# Nanobody design against a DUF721 domain-containing protein

The target was a DUF721 domain-containing protein from Balneolaceae.

Target sequence: MRFDTPKSLSSVLEEFIEKFPQKRKLKQGMILSAFAEVVGERMASEVEDLHFEGTKLAIKVKHPSWRAEIHANRFSIAKRLNSKVKGDVVSDIIVRS

Starting nanobody sequence: QVQLQESGGGLVQPGGSLRLSCAASGRTFSIIFMSWFRQAPGKEREFVATAFWPDNETFYADSVQGRFTVSRDNAKNTVYLQMNSLKPEDTAVYYCAILILDSSGEFAIYWGQGTQVTVSS

Every structure and binding effect below was computed rather than measured.

## Step 1: I32R+T50Y+L101A

The binder's Ile32 (CDR1) lay against target Gly29, Met30 and Ser33, its Thr50 (CDR2) against Phe20, and its Leu101 (CDR3) against Ala34. Bearing I32R+T50Y+L101A, the binder was predicted to bind less strongly, so the starting design remained the current lead.

Arg32 reached only target Leu32, Tyr50 added Gln22, and Ala101 kept Ala34 while making a backbone hydrogen bond to Ser33. CDR3 gained contacts elsewhere, but binder Phe33 lost target Phe16, and binder Phe52 lost Phe20 and Leu26. Disturbed aromatic packing may have outweighed the gains, though no single change could be blamed.

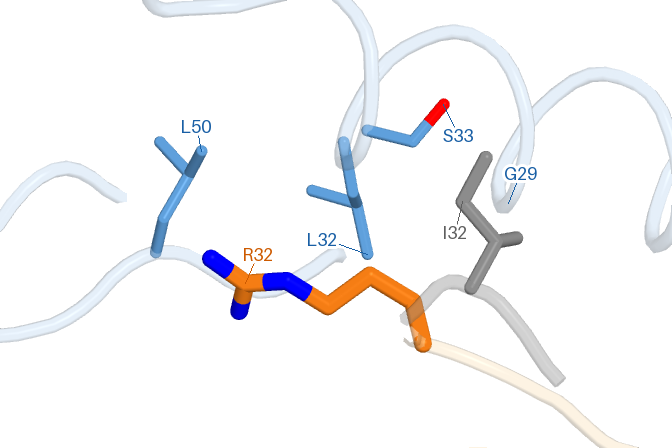
I32R, with the old binder overlaid on the new pose, the old side chain gray, the new one orange, and target Gly29, Leu32, Ser33 and Leu50 blue. The close-ups each come from a single predicted structure, whose polar contacts are dashed; only those that persist from model to model count as bonds in the text.

## Step 2: L99I

Leu99, in the binder's CDR3, touched target Leu13 and Met30. Should L99I be made, the prediction ran, recognition would deteriorate sharply.

The variant could not be placed reliably on the target. Isoleucine is just as greasy as leucine but branches closer to the backbone, so shape probably mattered here.

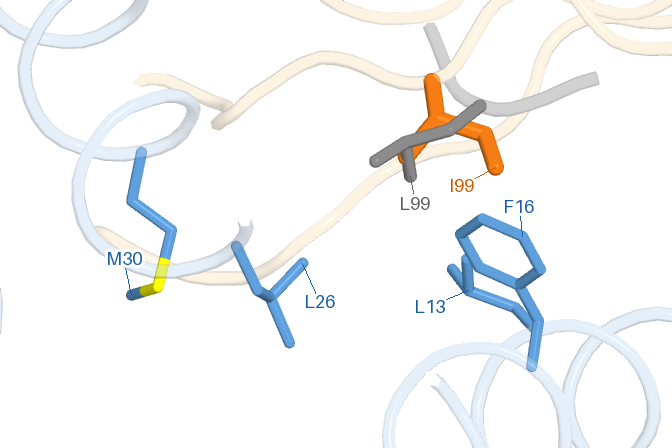
L99I beside target Leu13, Phe16, Leu26 and Met30.

## Step 3: F33I+E106Q+F107K

Binder Phe33 (CDR1) contacted target Phe16 and Leu26. In CDR3, Glu106 had no steady partner, while Phe107 met target Met30, Lys84 and Val85. As a result of F33I+E106Q+F107K, much of the predicted affinity was lost.

No dependable complex emerged. Removing two aromatic rings and putting a positive charge near target Lys84 were plausible causes, but their effects were not separated.

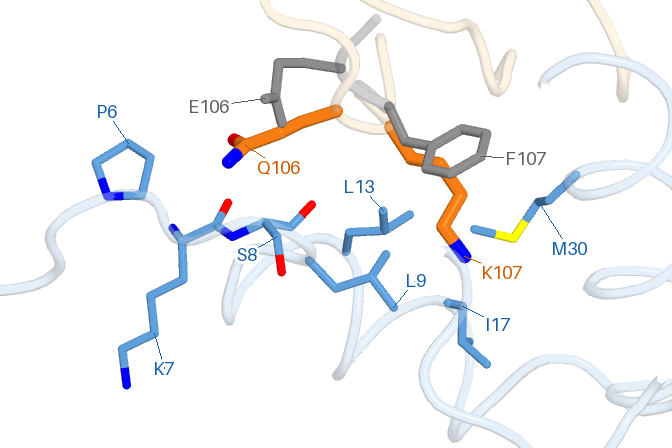
F107K and E106Q overlaid on the earlier pose, with target residues including Leu9, Leu13, Ile17 and Met30.

## Step 4: P54V

The binder was changed by P54V, at a CDR2 proline resting on target Leu32. What followed for modelled binding was essentially no net effect, and the change was not kept.

Val54 held the same contact, and binder Ile109 picked up target Leu13. Either small nonpolar residue seemed adequate.

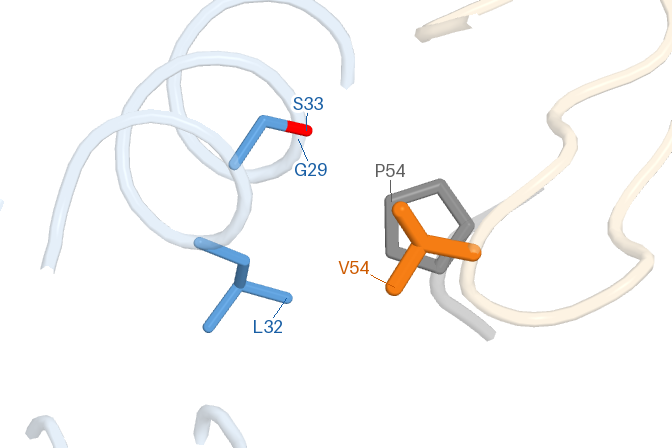
P54V near target Gly29, Leu32 and Ser33.

## Step 5: I109A

Ile109, in the binder's CDR3, sat against target Val12 and Phe16. Bearing I109A, the binder was expected to bind far less strongly.

Its position on the target became uncertain. Alanine's lone methyl was probably too small to cover this hydrophobic stretch of helix.

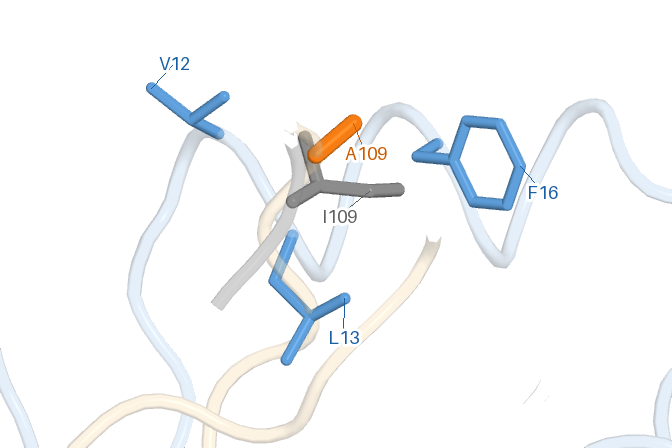
I109A overlaid on the earlier pose, with target Val12, Leu13 and Phe16.

## Step 6: S30I+P54V+E57D

Binder Ser30 (CDR1) made no lasting contact. In CDR2, Pro54 touched target Leu32, and Glu57 lay along target Lys25, forming a salt bridge. Should S30I+P54V+E57D be made, recognition was predicted to improve, and this variant became the current lead.

Ile30 still had no steady partner, Val54 kept Leu32, and Asp57 preserved both interactions with Lys25. Binder Ile109 gained target Leu13, but P54V alone had done that without benefit. The gain therefore seemed to involve S30I, E57D or the combination, and the contacts did not explain it.

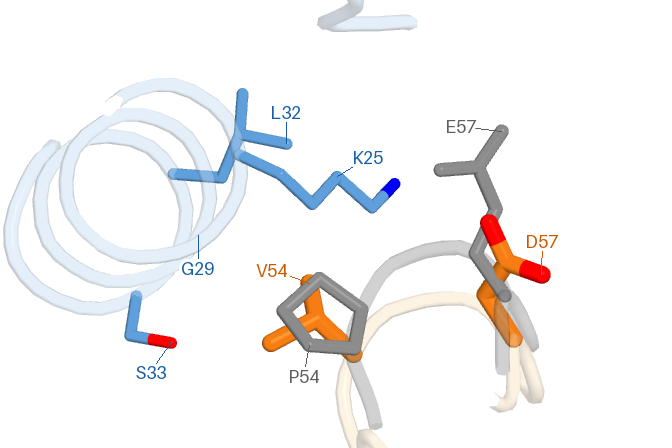
P54V and E57D with target Lys25, Gly29, Leu32 and Ser33.

## Step 7: F107D

In the current lead, Phe107 nestled among target Leu13, Met30, Ala34, Lys84 and Val85. As a result of F107D, computed affinity fell steeply.

No trustworthy pose was found. Aspartate could in principle pair with Lys84, but it likely left this mostly nonpolar pocket unfilled, and burying a charge is costly.

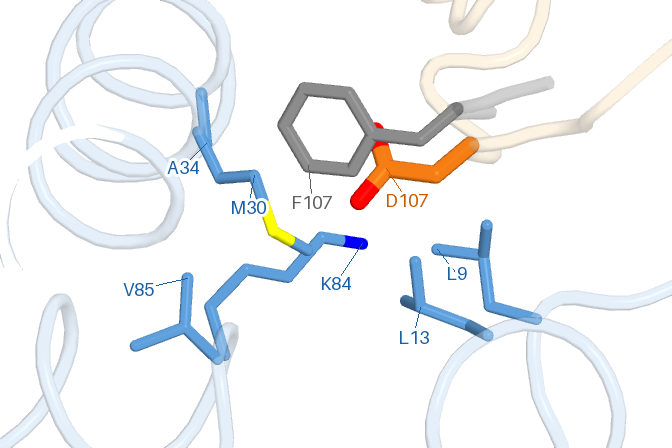
F107D with target Leu9, Leu13, Met30, Ala34, Lys84 and Val85.

## Step 8: S104H

The binder was changed by S104H, at a CDR3 serine that only grazed target Glu37. What followed was no appreciable shift in predicted binding, so serine stayed.

His104 made equally marginal contact, suggesting a position at the rim of the interface.

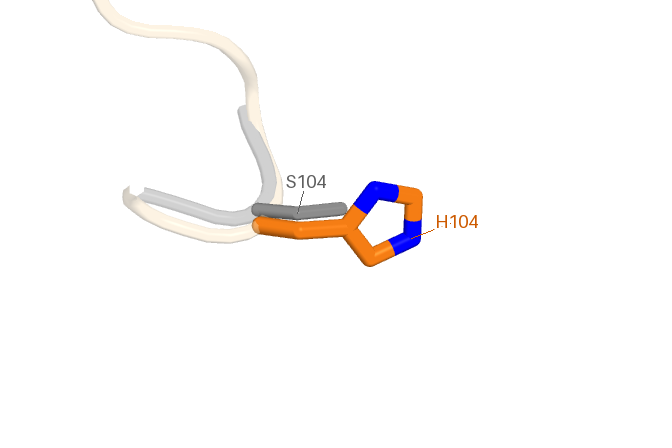
S104H, with no target residue close enough to draw.

## Step 9: F107V

F107V replaced the binder ring that spanned target Leu13, Met30, Ala34, Lys84 and Val85. Bearing this substitution, the binder bound far less strongly in the prediction.

The model settled on no clear arrangement. Valine carries no charge, so losing the ring's bulk appeared damaging in itself.

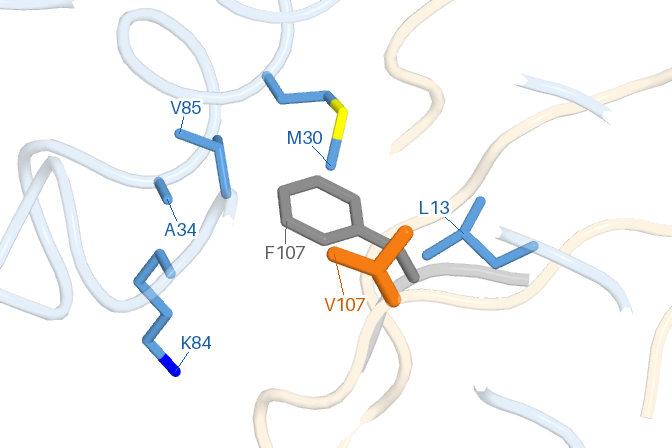
F107V among target Leu13, Met30, Ala34, Lys84 and Val85.

## Step 10: F107L

Leucine was next to replace binder Phe107 in that same target pocket. Should F107L be made, recognition was expected to deteriorate severely.

Again the binding geometry was unresolved. Taken with aspartate and valine, this suggested a need for a large, flat side chain, although no other aromatic was tried.

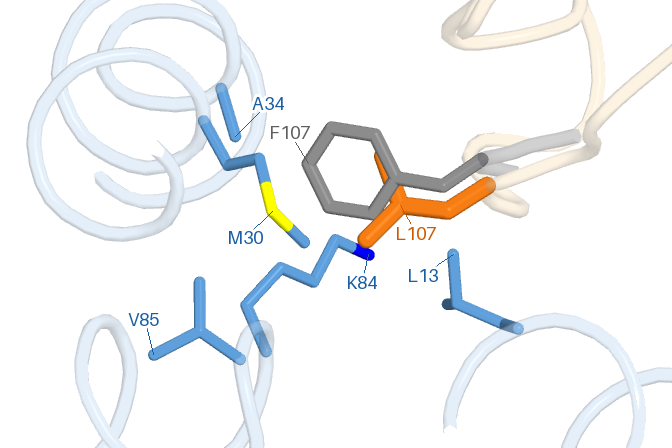
F107L among target Leu13, Met30, Ala34, Lys84 and Val85.

## Step 11: F33H+L99F+F107P

The current lead's Phe33 touched target Phe16, Phe20 and Leu26, its Leu99 touched Met30, and its Phe107 filled the pocket beside Val85. As a result of F33H+L99F+F107P, a great deal of modelled affinity was lost.

There was no credible structure to inspect. Losing Phe107 could have sufficed, given the single changes there, so little could be concluded about His33 or Phe99.

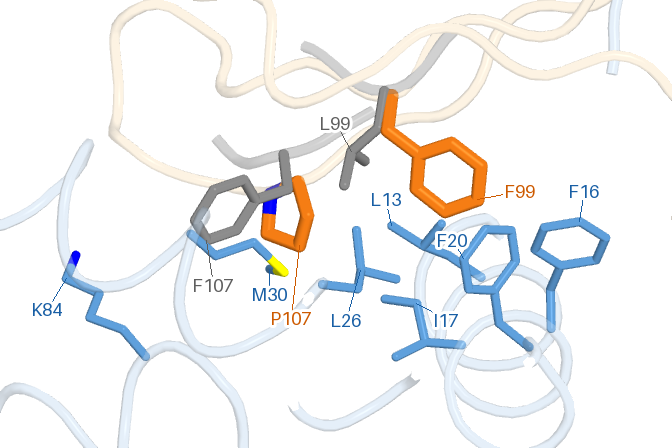
F107P and L99F with target residues including Leu13, Phe16, Met30 and Lys84.

## Step 12: V54D+D55E+D57N

In CDR2, Val54 contacted target Leu32, while Asp55 and Asp57 formed salt bridges to target Lys25. The binder was changed by V54D+D55E+D57N. What followed for predicted binding was roughly no net effect, and the current lead stood.

Asp54 and Glu55 had no steady contacts, Asn57 touched Lys25 without a salt bridge, and binder Phe59 lost Lys25. Meanwhile, binder Trp53 came against target Lys25, Gly29 and Leu32. Either that packing compensated, or the salt bridges had contributed little.

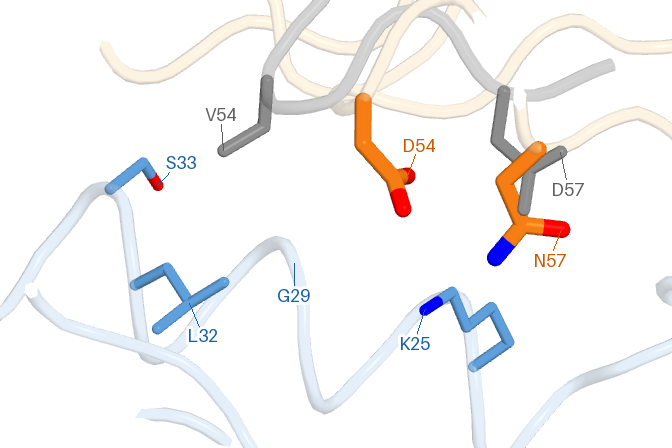
D57N and V54D with target Lys25, Gly29, Leu32 and Ser33.

## Step 13: S104K

Binder Ser104 lay just within reach of target Glu37. Bearing S104K, the binder was predicted to bind with about unchanged strength, and the change was dropped.

Lys104 merely brushed Glu37, with no salt bridge. The opposite charges were probably too exposed and mobile to pair.

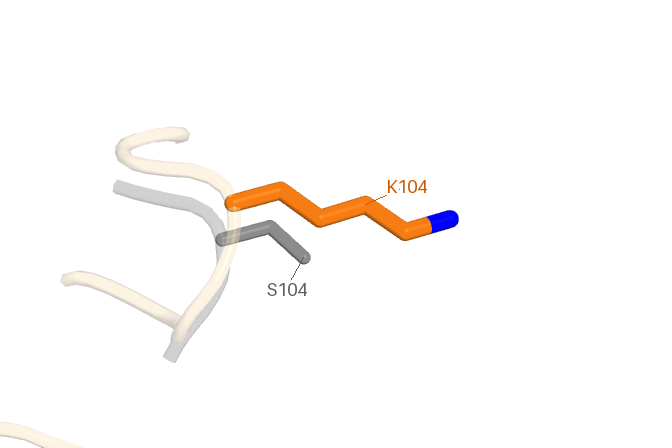
S104K, with no target residue near enough to show.

## Step 14: I109P

The current lead's Ile109 rested on target Leu13 and Phe16. Should I109P be made, the calculation indicated, recognition would improve. The change was carried forward.

Pro109 kept both contacts. Elsewhere in the binder, Ser35 took over target Phe20 from Thr50, framework Phe37 traded target Phe16 for Lys19, and Phe52 traded target Lys25 for Gly29. Unlike alanine, proline may have supplied enough nonpolar surface while also stiffening CDR3.

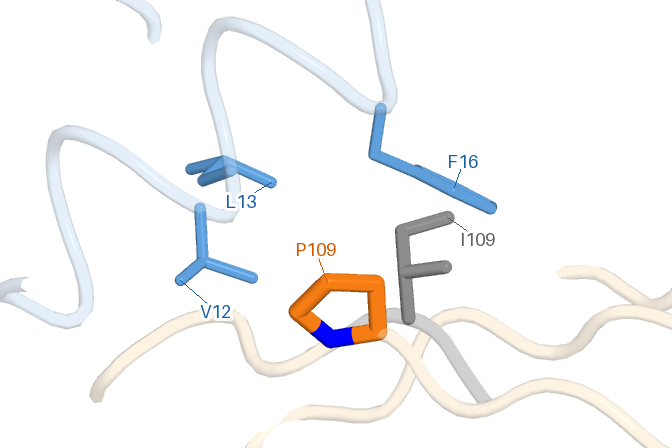
I109P against target Val12, Leu13 and Phe16.

## Step 15: F33I+S35M+D55E

In CDR1, binder Phe33 now met target Phe16, Phe20, Leu26 and Met30, and Ser35 met Phe20. Asp55 in CDR2 only skimmed target Leu32. As a result of F33I+S35M+D55E, predicted affinity declined.

Ile33 retained only Leu26, and Met35 made faint contact with target Leu13 and Phe20. Glu55 formed a salt bridge to target Lys25, which apparently could not offset the thinner hydrophobic packing. Loss of the Phe33 ring was a likely contributor, though it was not tested alone.

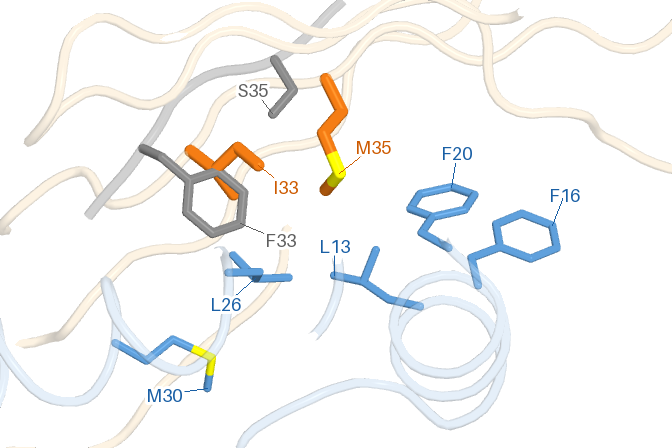
F33I and S35M with target Leu13, Phe16, Phe20, Leu26 and Met30.

## Step 16: I32L+T58Q+L99F

The binder's Ile32 touched target Met30 and Ser33, its Thr58 (CDR2) grazed Lys25, and its Leu99 lay against Phe16 and Met30. It was changed by I32L+T58Q+L99F, and what followed for computed binding was a large impairment.

Leu32 of the binder kept the same partners, Gln58 had no steady one, and Phe99 kept Met30 but swapped target Phe16 for Ile17. Binder Ser35 and Phe37 both lost target Phe20, although CDR2 regained contacts with target Lys25. The bulkier Phe99 may have shifted the interface, but the other changes could have contributed.

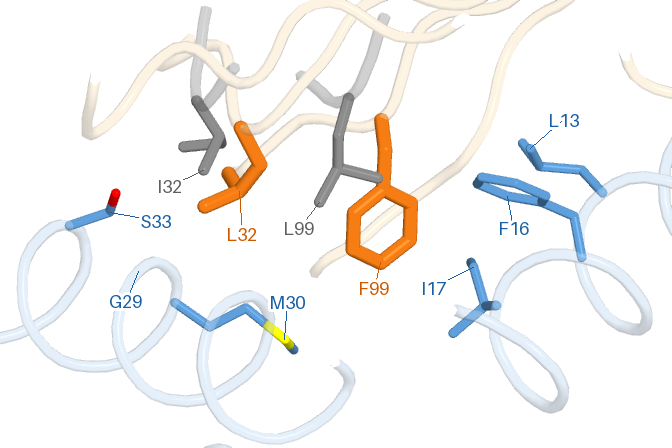
L99F and I32L with target Leu13, Phe16, Ile17, Gly29, Met30 and Ser33.

## Step 17: F52M

Phe52, in the binder's CDR2, contacted target Leu26 and Gly29. Bearing F52M, the binder was predicted to bind more strongly and became the current lead.

Met52 kept only Leu26. Binder Phe59 gained target Gln22, while Val54 lost target Ser33 and Leu101 lost target Glu37. Flexible methionine may have fitted the helix more easily than a rigid ring, but the contacts offered no clear explanation.

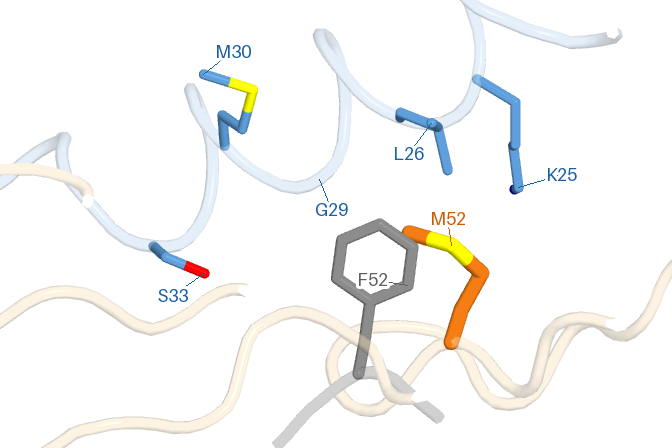
F52M near target Lys25, Leu26, Gly29, Met30 and Ser33.

## The final design: S30I+F52M+P54V+E57D+I109P

The best design combined the changes from steps 6, 14 and 17. It was predicted to bind far better than the starting nanobody, with a confidently modelled interface.

Final sequence: QVQLQESGGGLVQPGGSLRLSCAASGRTFIIIFMSWFRQAPGKEREFVATAMWVDNDTFYADSVQGRFTVSRDNAKNTVYLQMNSLKPEDTAVYYCAILILDSSGEFAPYWGQGTQVTVSS

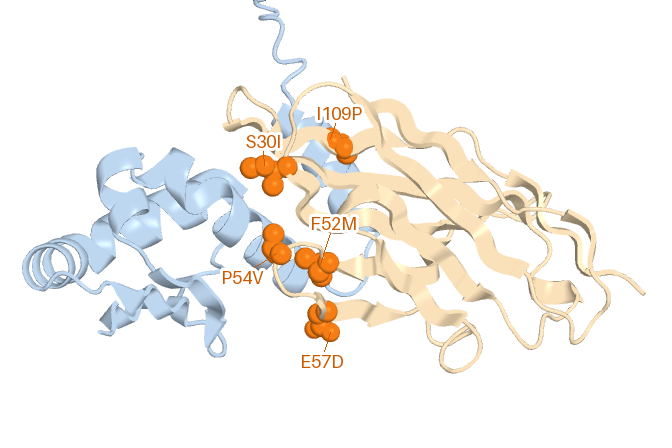
The final complex, with the target pale blue, the binder pale orange and side chains differing from the start as orange spheres.

## What this target wants from a binder

The predictions favored closely fitted hydrophobic side chains over target Leu13, Phe16, Phe20, Leu26 and Met30. The clearest preference was for binder Phe107, which also reached target Ala34, Lys84 and Val85, with the nearby Gly105 backbone hydrogen-bonding to Lys84. They also favored leucine at binder position 99, proline at 109, methionine at 52 and, less certainly, phenylalanine at 33 and isoleucine at 32. Framework Phe37, Phe47 and Trp111 covered the target from Phe16 to Pro21 but were never varied.

Charge appeared secondary. Binder Asp57 paired with target Lys25 in the final model, yet a variant without the CDR2 salt bridges fared about as well as its parent, and lysine at 104 added nothing.

The predictions argued against smaller or charged residues at binder position 107, isoleucine and probably phenylalanine at 99, alanine at 109, and counting on a salt bridge to make up for lost hydrophobic packing.